Side-chain choices for a nanobody against muconolactone Delta-isomerase

This mostly helical site on muconolactone Delta-isomerase mixes nonpolar side chains with amides and charged groups. A binder faces the problem of covering greasy surface without cutting polar groups off from partners or water.

The target sequence is: MLFHVRMDVHIPLDMPADKANEIKAVEKAYSQDLQRQGKWRHIWRITGQYSNISIFDVESNEELHNILQGLPLYPYMNIEVMALNRHPSSVRDDDS

The binder, a nanobody (VHH), starts as: QVQLVESGGGMVQPGGSLRLSCAASGFTVRSYLMSWVRRAPGKGPEWVSTILPFSDFASYAESVEGRFTISRDNAKNTLYLQMNSLKPEDTALYYCAKREGFYSLGEGDYWGQGTQVTVSS

Here is the predicted structure of the unmutated complex.
């Protein structure tokens, strides 16, 4: 199942820099591992913002929810989710 | 009908090792944020270690880093804690937890009954 996910990240200004850097490093490595598994199919920087647009390919709403809740930065995110279907005009096999 | 059953606790001398197990049912361990939490006598819960969903990435409390290792066996649906170089201050009731989030300890989590670890000469 494909999901479009927008993540807007707002790390508190009073978080110690060494803690914030550790959390970011863990989240980066976790995201890269999920990308290699094919679950996190795409991730793009929203230009000018500490935000991303991502495409997830997961088995269910519950699987997506569990992944998002496992993100170290989850408490500091605003997240928007849209479920996707293949468009009838699509020509690419990987649009499913 | 989430169930977590811890085992492998016992009495051990300082410097010894133990491996704790947490057999899970009603959910897939791989799919959730899983933690070990301990409660020493007269103390509140202390976070020990966490392993991330669909990954081998783990984090540890400073007091146990380098001595303890969290892992899972997805085929057996079981979480493990390998405890090496045990100290008297590691004496506690150890709980396996299915977590609702990285930073929410105890809130919305599911816990087992715990397994006792006693480190004494």
């Amino acid at each position: 199942m494909l999901f479009h996910v927008r993540m807007d990240v707002h790390i508190p200004l009073d978080m110690p820099a060494d803690k914030a850097n550790e959390i970011k490093a863990v989240e980066k490595a976790y995201s890269q591992d999920l990308q290699r598994q094919g679950k996190w199919r795409h991730i793009w920087r929203i230009t000018g913002q500490y935000s991303n647009i991502s495409i997830f390919d997961v088995e269910s709403n519950e699987e997506l929810h569990n992944i998002l809740q496992g993100l170290p930065l989850y408490p500091y995110m605003n997240i928007e989710v849209m479920a996707l279907n293949r468009h009838p005009s699509s020509v690419r096999d990987d649009d499913s | 009908q989430v169930q977590l059953v811890e085992s492998g606790g016992g009495m051990v001398q300082p410097g010894g090792s133990l491996r704790l197990s947490c057999a899970a049912s009603g959910f897939t361990v791989r799919s959730y944020l899983m933690s070990w939490v301990r409660r020493a006598p007269g103390k509140g819960p202390e976070w020990v270690s966490t392993i991330l969903p669909f990954s081998d990435f783990a984090s540890y409390a400073e007091s146990v880093e380098g001595r303890f290792t969290i892992s899972r066996d997805n085929a057996k649906n079981t979480l493990y804690l390998q405890m090496n170089s045990l100290k008297p201050e590691d004496t506690a009731l150890y709980y396996c937890a299915k977590r609702e989030g990285f930073y929410s300890l105890g809130e919305g989590d599911y816990w087992g009954q715990g397994t006792q670890v006693t480190v004494s000469s």

All structures and binding effects here are computational predictions, with no experimental measurements behind them. Residues are numbered sequentially along each chain rather than by an antibody scheme. Each trial mutates one of the nanobody's binding loops (CDR1, CDR2 or CDR3) and is compared with the current lead, the best design so far.

Problem: What does S to K at position 55, in CDR2, do to the starting design?

Solution: Computed binding goes down sharply, so serine stays. S55 rests against target Y30 and hydrogen-bonds to target D33, whereas the lysine variant cannot be placed reliably. Lysine could in principle pair with that aspartate, but it may be too long for the space.

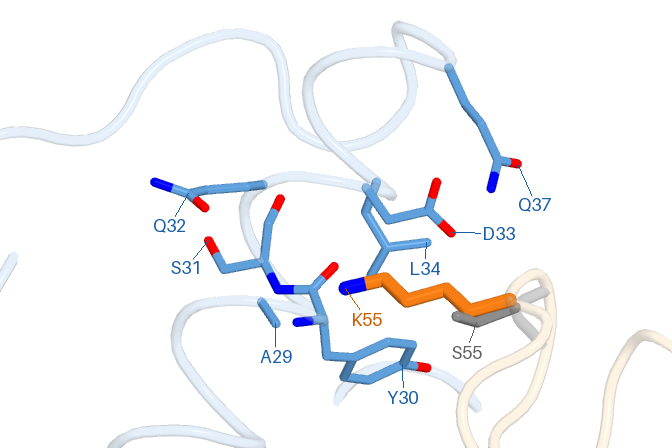
S to K at position 55, laid onto the earlier pose, with the old side chain gray, the new one orange and target residues, including Y30 and D33, blue. The close-ups each come from a single predicted structure, whose polar contacts are dashed; a bond that most other predictions lack is treated as absent in the text.

Problem: How does Y to S at position 32, in CDR1, fare?

Solution: Predicted binding is about the same, and the current lead stands. Y32 hydrogen-bonds to target E62 and leans on target N66, while serine makes no lasting contact. Binder R30 also comes near the similarly charged target K39. The tyrosine's contacts apparently add little.

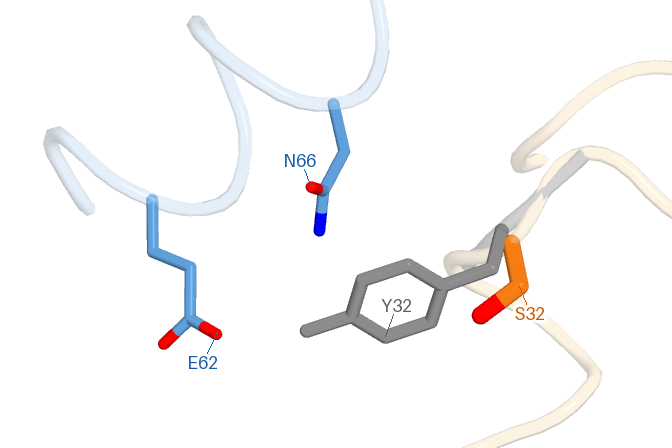
Y to S at position 32, beside target E62 and N66.

Problem: What follows from S to R at position 55?

Solution: The mutation is computed to be strongly unfavorable and is dropped. Serine's contacts with target Y30 and D33 give way to an uncertain binding arrangement. Arginine and lysine together suggest that a short hydrogen-bonding group fits here better than a long, positive one.

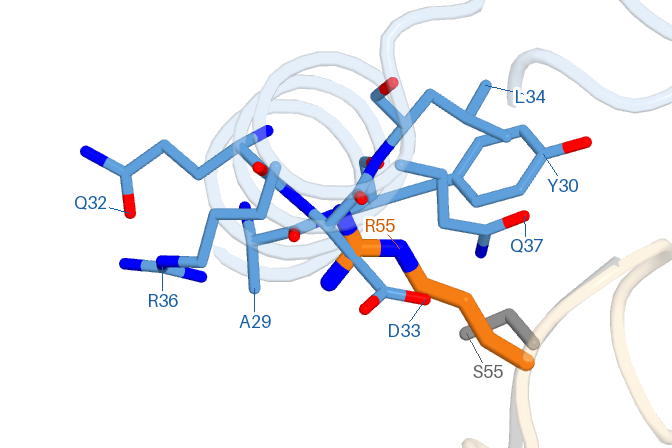
S to R at position 55, overlaid on the earlier pose near target Y30, D33 and R36.

Problem: What is the effect of G to N at position 101, in CDR3?

Solution: Computed binding goes up, and this variant becomes the current lead. Both residues only graze target Q69, so the direct contact does not explain the gain. Elsewhere, binder L33 now meets target G70, and binder F102 reaches target V26. Replacing flexible glycine may settle the loop in a more useful shape.

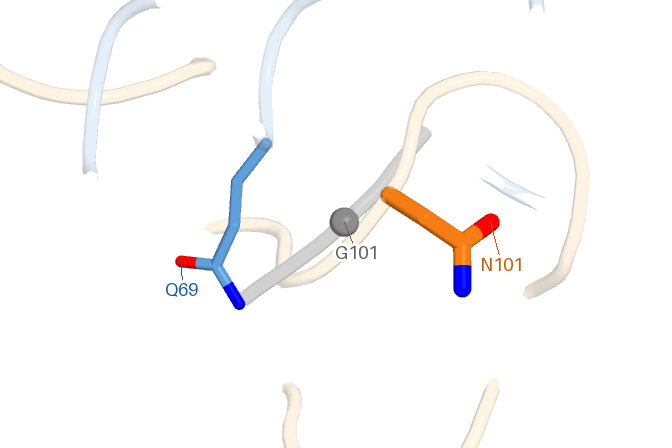
G to N at position 101, beside target Q69.

Problem: What happens with Y to M at position 103, also in CDR3?

Solution: It is predicted to boost binding and is carried forward with N101. In the current lead, Y103 lies against target I23; methionine keeps that contact and adds target P72. Binder P53 also gains packing against target Y30. A flexible, nonpolar chain may follow this greasy surface better than a rigid ring.

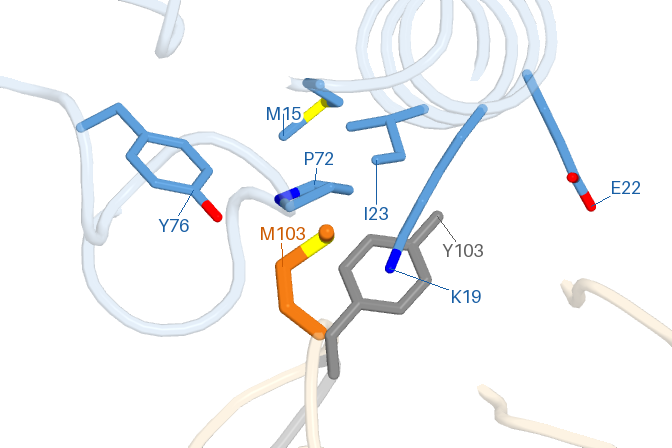
Y to M at position 103, with target residues including I23, P72 and Y76.

Problem: How does S to A at position 31, in CDR1, compare?

Solution: Computed binding holds about level, and serine is retained. Either residue hydrogen-bonds to target N66 through its backbone, which probably explains why the hydroxyl is dispensable.

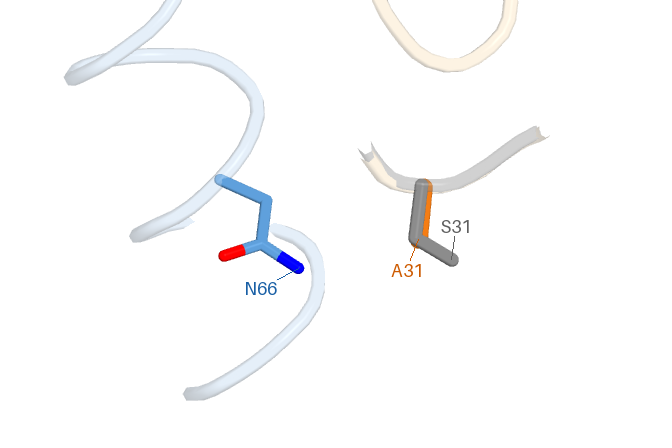
S to A at position 31, beside target N66.

Problem: What does F to L at position 54, in CDR2, do?

Solution: It is predicted to diminish binding greatly, so phenylalanine stays. F54 makes a backbone hydrogen bond to target Q37 and nestles against target K39, E63 and I67. With leucine, no dependable complex emerges. Being nonpolar seems insufficient without the ring's reach or flat shape.

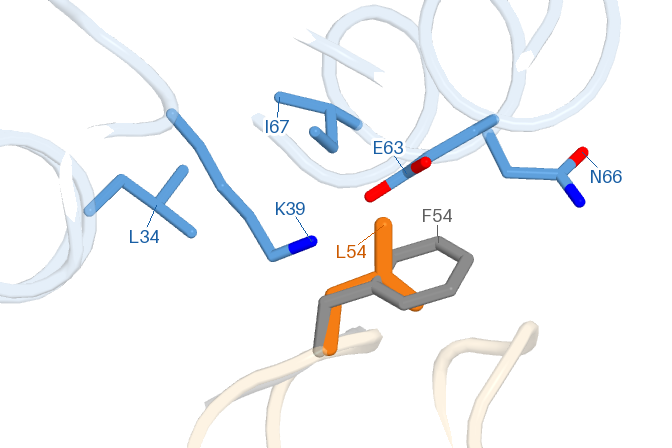
F to L at position 54, overlaid on the earlier pose near target K39, E63 and I67.

Problem: What comes of F to V at position 57, in the same loop?

Solution: This mutation is computed to be favorable and joins N101 and M103 in the current lead. Phenylalanine touches target V26 and A29, while valine touches target A29 and Y30. Binder L52 gains contacts with target V26 and P72, suggesting that the smaller side chain lets its neighbor settle onto the nonpolar patch.

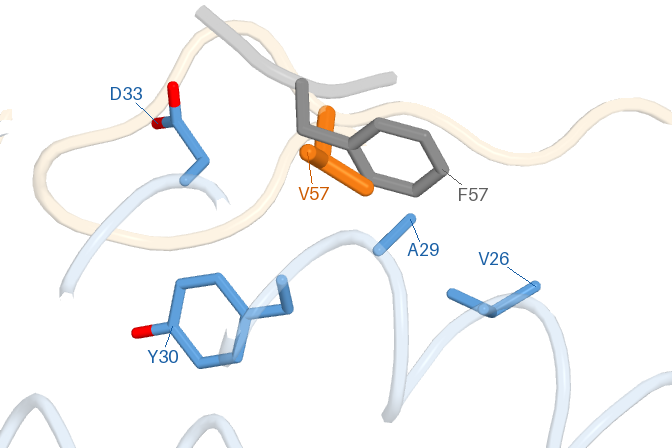
F to V at position 57, with target V26, A29, Y30 and D33.

Problem: How does the design respond to F to R at position 54?

Solution: Computed binding goes down steeply, and the current lead is unchanged. F54 now sits against target E63 and I67, still bonded through its backbone to target Q37. The arginine variant has no trustworthy placement. Burying a charge beside isoleucine may cost more than the nearby glutamate can repay.

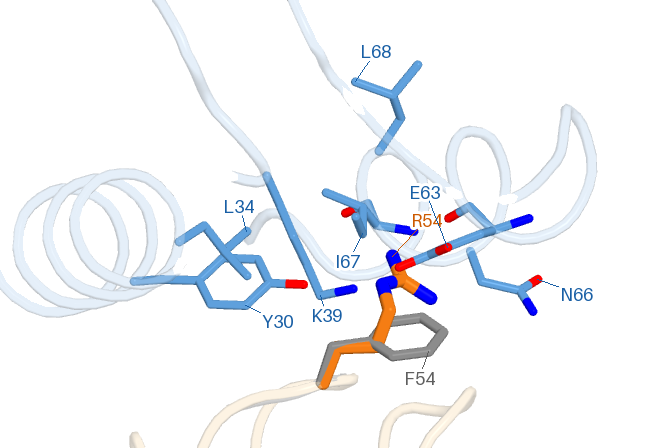
F to R at position 54, overlaid on the earlier pose near target L34, K39, E63 and I67.

Problem: And what about F to N at position 54?

Solution: Asparagine is computed to be highly unfavorable and is set aside. The nanobody adopts a different pose, in which position 54 loses target Q37, E63 and I67 and finds no stable partner. A small amide probably cannot replace the ring's broad nonpolar surface.

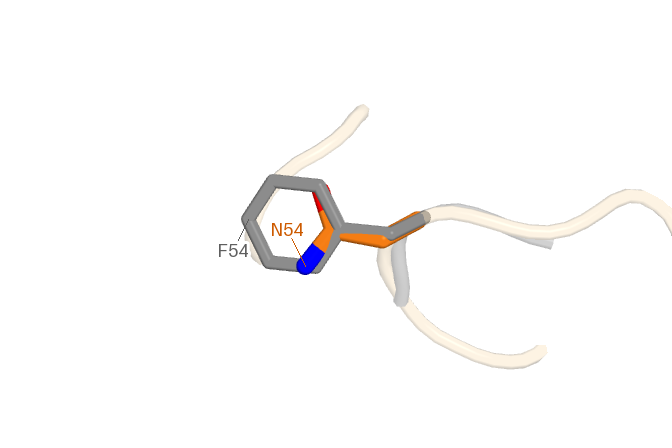
F to N at position 54, with the old binder laid onto the new pose and no target residue near enough to draw.

Problem: What results from S to V at position 59, in CDR2?

Solution: Computed binding goes down by a wide margin, so serine remains. S59 touches target V26, and valine adds target A25, but the nanobody shifts. Binder W47, T50 and L52 gain contacts with target E22, V26 and A29, respectively, and binder R30 leaves target K39. Meanwhile, binder S31 and Y32 both lose hold of target N66. The branched side chain may tilt CDR1 away, so that the new contacts come with a poorer overall fit.

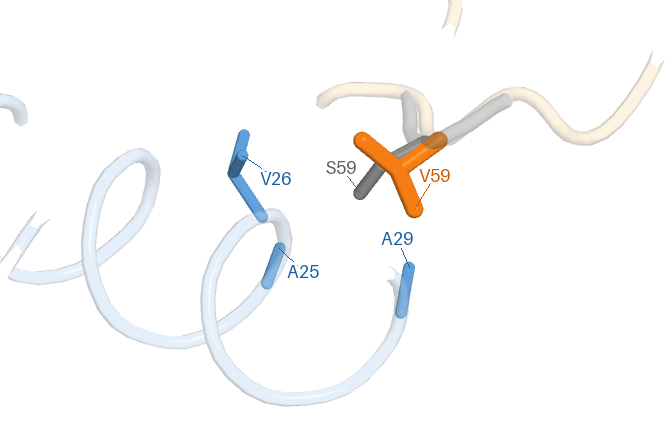
S to V at position 59, with the old binder laid onto the new pose near target A25, V26 and A29.

Problem: Where does S to T at position 31 leave the design?

Solution: Predicted binding is essentially unchanged, and the current lead stands. Threonine preserves the backbone hydrogen bond to target N66, although binder Y32 stops leaning on that residue. This fits the earlier sign that the tyrosine contributes little.

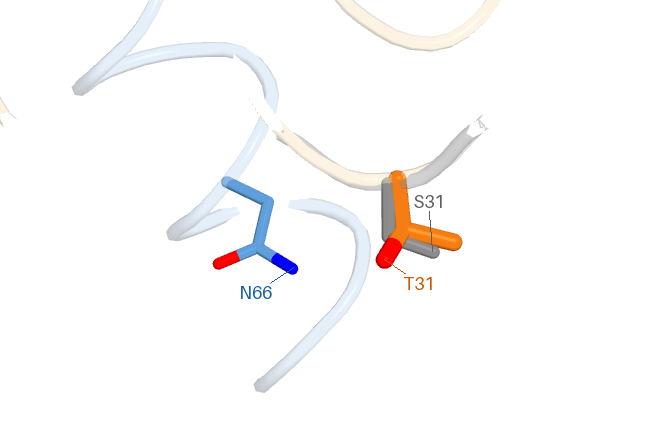
S to T at position 31, beside target N66.

Problem: How does F to T at position 54 fare?

Solution: It is predicted to diminish binding severely and is not kept. Phenylalanine engages target Q37, E63 and I67, but the threonine variant finds no convincing orientation. Its short, branched side chain probably leaves much of the ring's space empty.

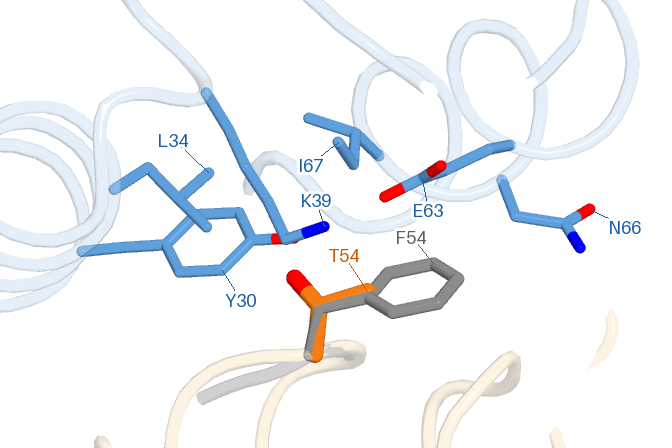
F to T at position 54, overlaid on the earlier pose near target L34, E63 and I67.

Problem: What is the effect of F to W at position 54?

Solution: Computed binding goes far down, and phenylalanine stays. Its fit against target E63 and I67 and its backbone bond to target Q37 give way to a poorly defined complex. Tryptophan is aromatic but larger, so size and shape appear to matter as well as ring chemistry.

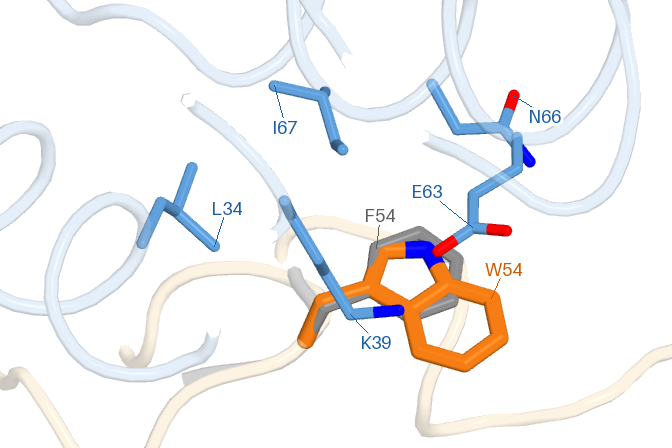
F to W at position 54, overlaid on the earlier pose near target K39, E63 and I67.

Problem: What happens with S to D at position 31?

Solution: The mutation is computed to be very unfavorable and is discarded. Serine's backbone bonds to target N66, whereas the aspartate variant cannot be positioned with confidence. Since alanine and threonine are tolerated, charge is the likely cause, perhaps through repulsion from target E62 and E63.

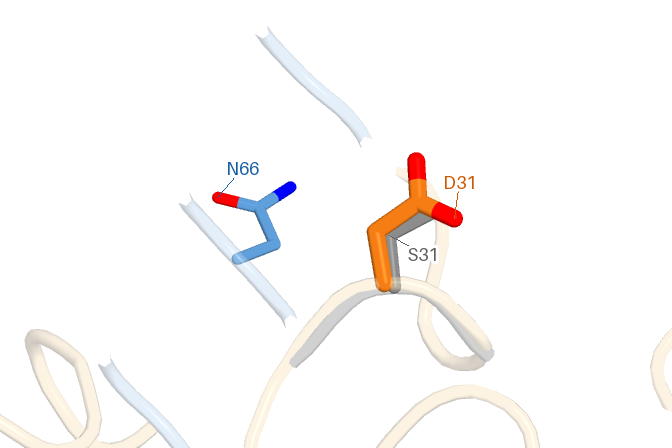
S to D at position 31, overlaid on the earlier pose beside target N66.

Problem: What does F to L at position 102, in CDR3, do?

Solution: Leucine is predicted to diminish binding drastically, so the current lead keeps F102. The ring lies against target V26 and P72, and without it the nanobody's placement becomes unreliable. Leucine may be too small to bridge those two nonpolar residues.

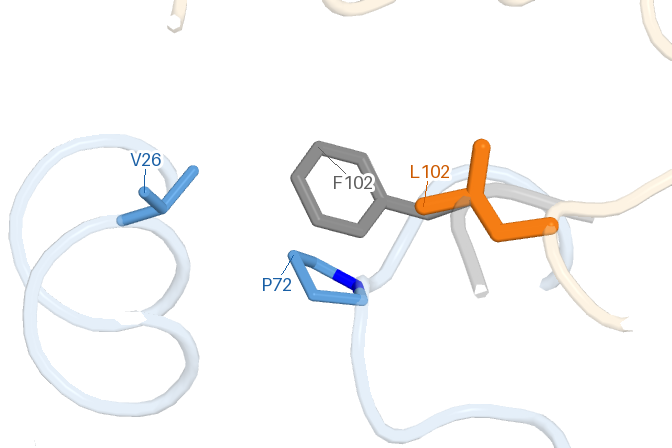
F to L at position 102, overlaid on the earlier pose near target V26 and P72.

Problem: How does P to G at position 53, in CDR2, compare?

Solution: Computed binding goes down heavily, and proline is retained. P53 hydrogen-bonds through its backbone to target Y30 and presses against target Y30 and G70. The glycine variant yields no clear binding mode. It lacks both proline's packing surface and its backbone restraint, and either loss could be responsible.

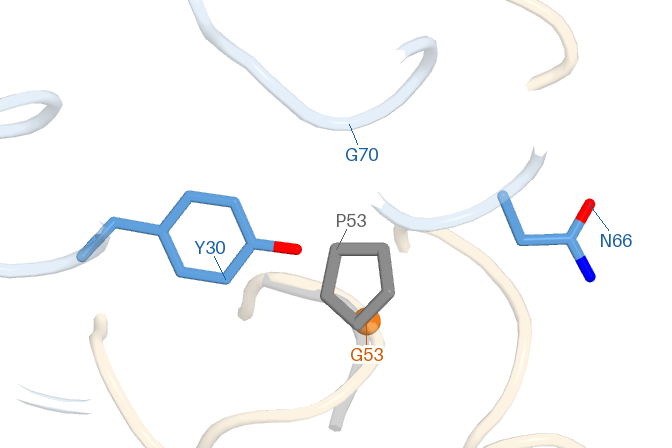
P to G at position 53, overlaid on the earlier pose near target Y30, N66 and G70.

The best design in the series combines G to N at position 101, Y to M at position 103 and F to V at position 57. Its predicted binding is far better than that of the start, and its interface is modelled with confidence.

Its sequence is: QVQLVESGGGMVQPGGSLRLSCAASGFTVRSYLMSWVRRAPGKGPEWVSTILPFSDVASYAESVEGRFTISRDNAKNTLYLQMNSLKPEDTALYYCAKRENFMSLGEGDYWGQGTQVTVSS

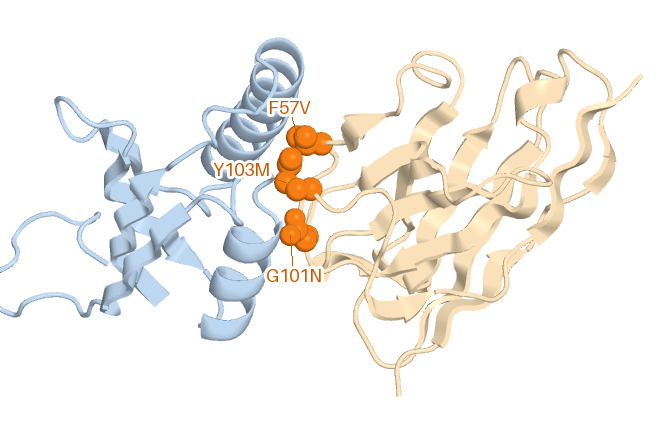
The whole final complex, with the target pale blue, the binder pale orange and side chains that differ from the start shown as orange spheres.

The predictions favor a binder whose CDR2 and CDR3 cover the target's nonpolar surface around V26, Y30, I67 and P72. In CDR2, they favor rigid proline at 53, phenylalanine specifically at 54 and small, polar serine at 55, with hydrogen bonds to target Y30, Q37 and D33, respectively, the first two through the binder's backbone. Compact valine suits 57, alongside the packing of binder L52, and serine suits 59. In CDR3, they prefer asparagine to glycine at 101, phenylalanine to leucine at 102 and methionine to tyrosine at 103, where the final model shows contacts with target I23, P75 and Y76.

CDR1 appears more forgiving, accepting small neutral residues at 31 and, in the starting design, serine at 32. The predictions argue against negative charge at 31, glycine at 53, smaller, larger or charged replacements at 54, long positive side chains at 55 and valine at 59.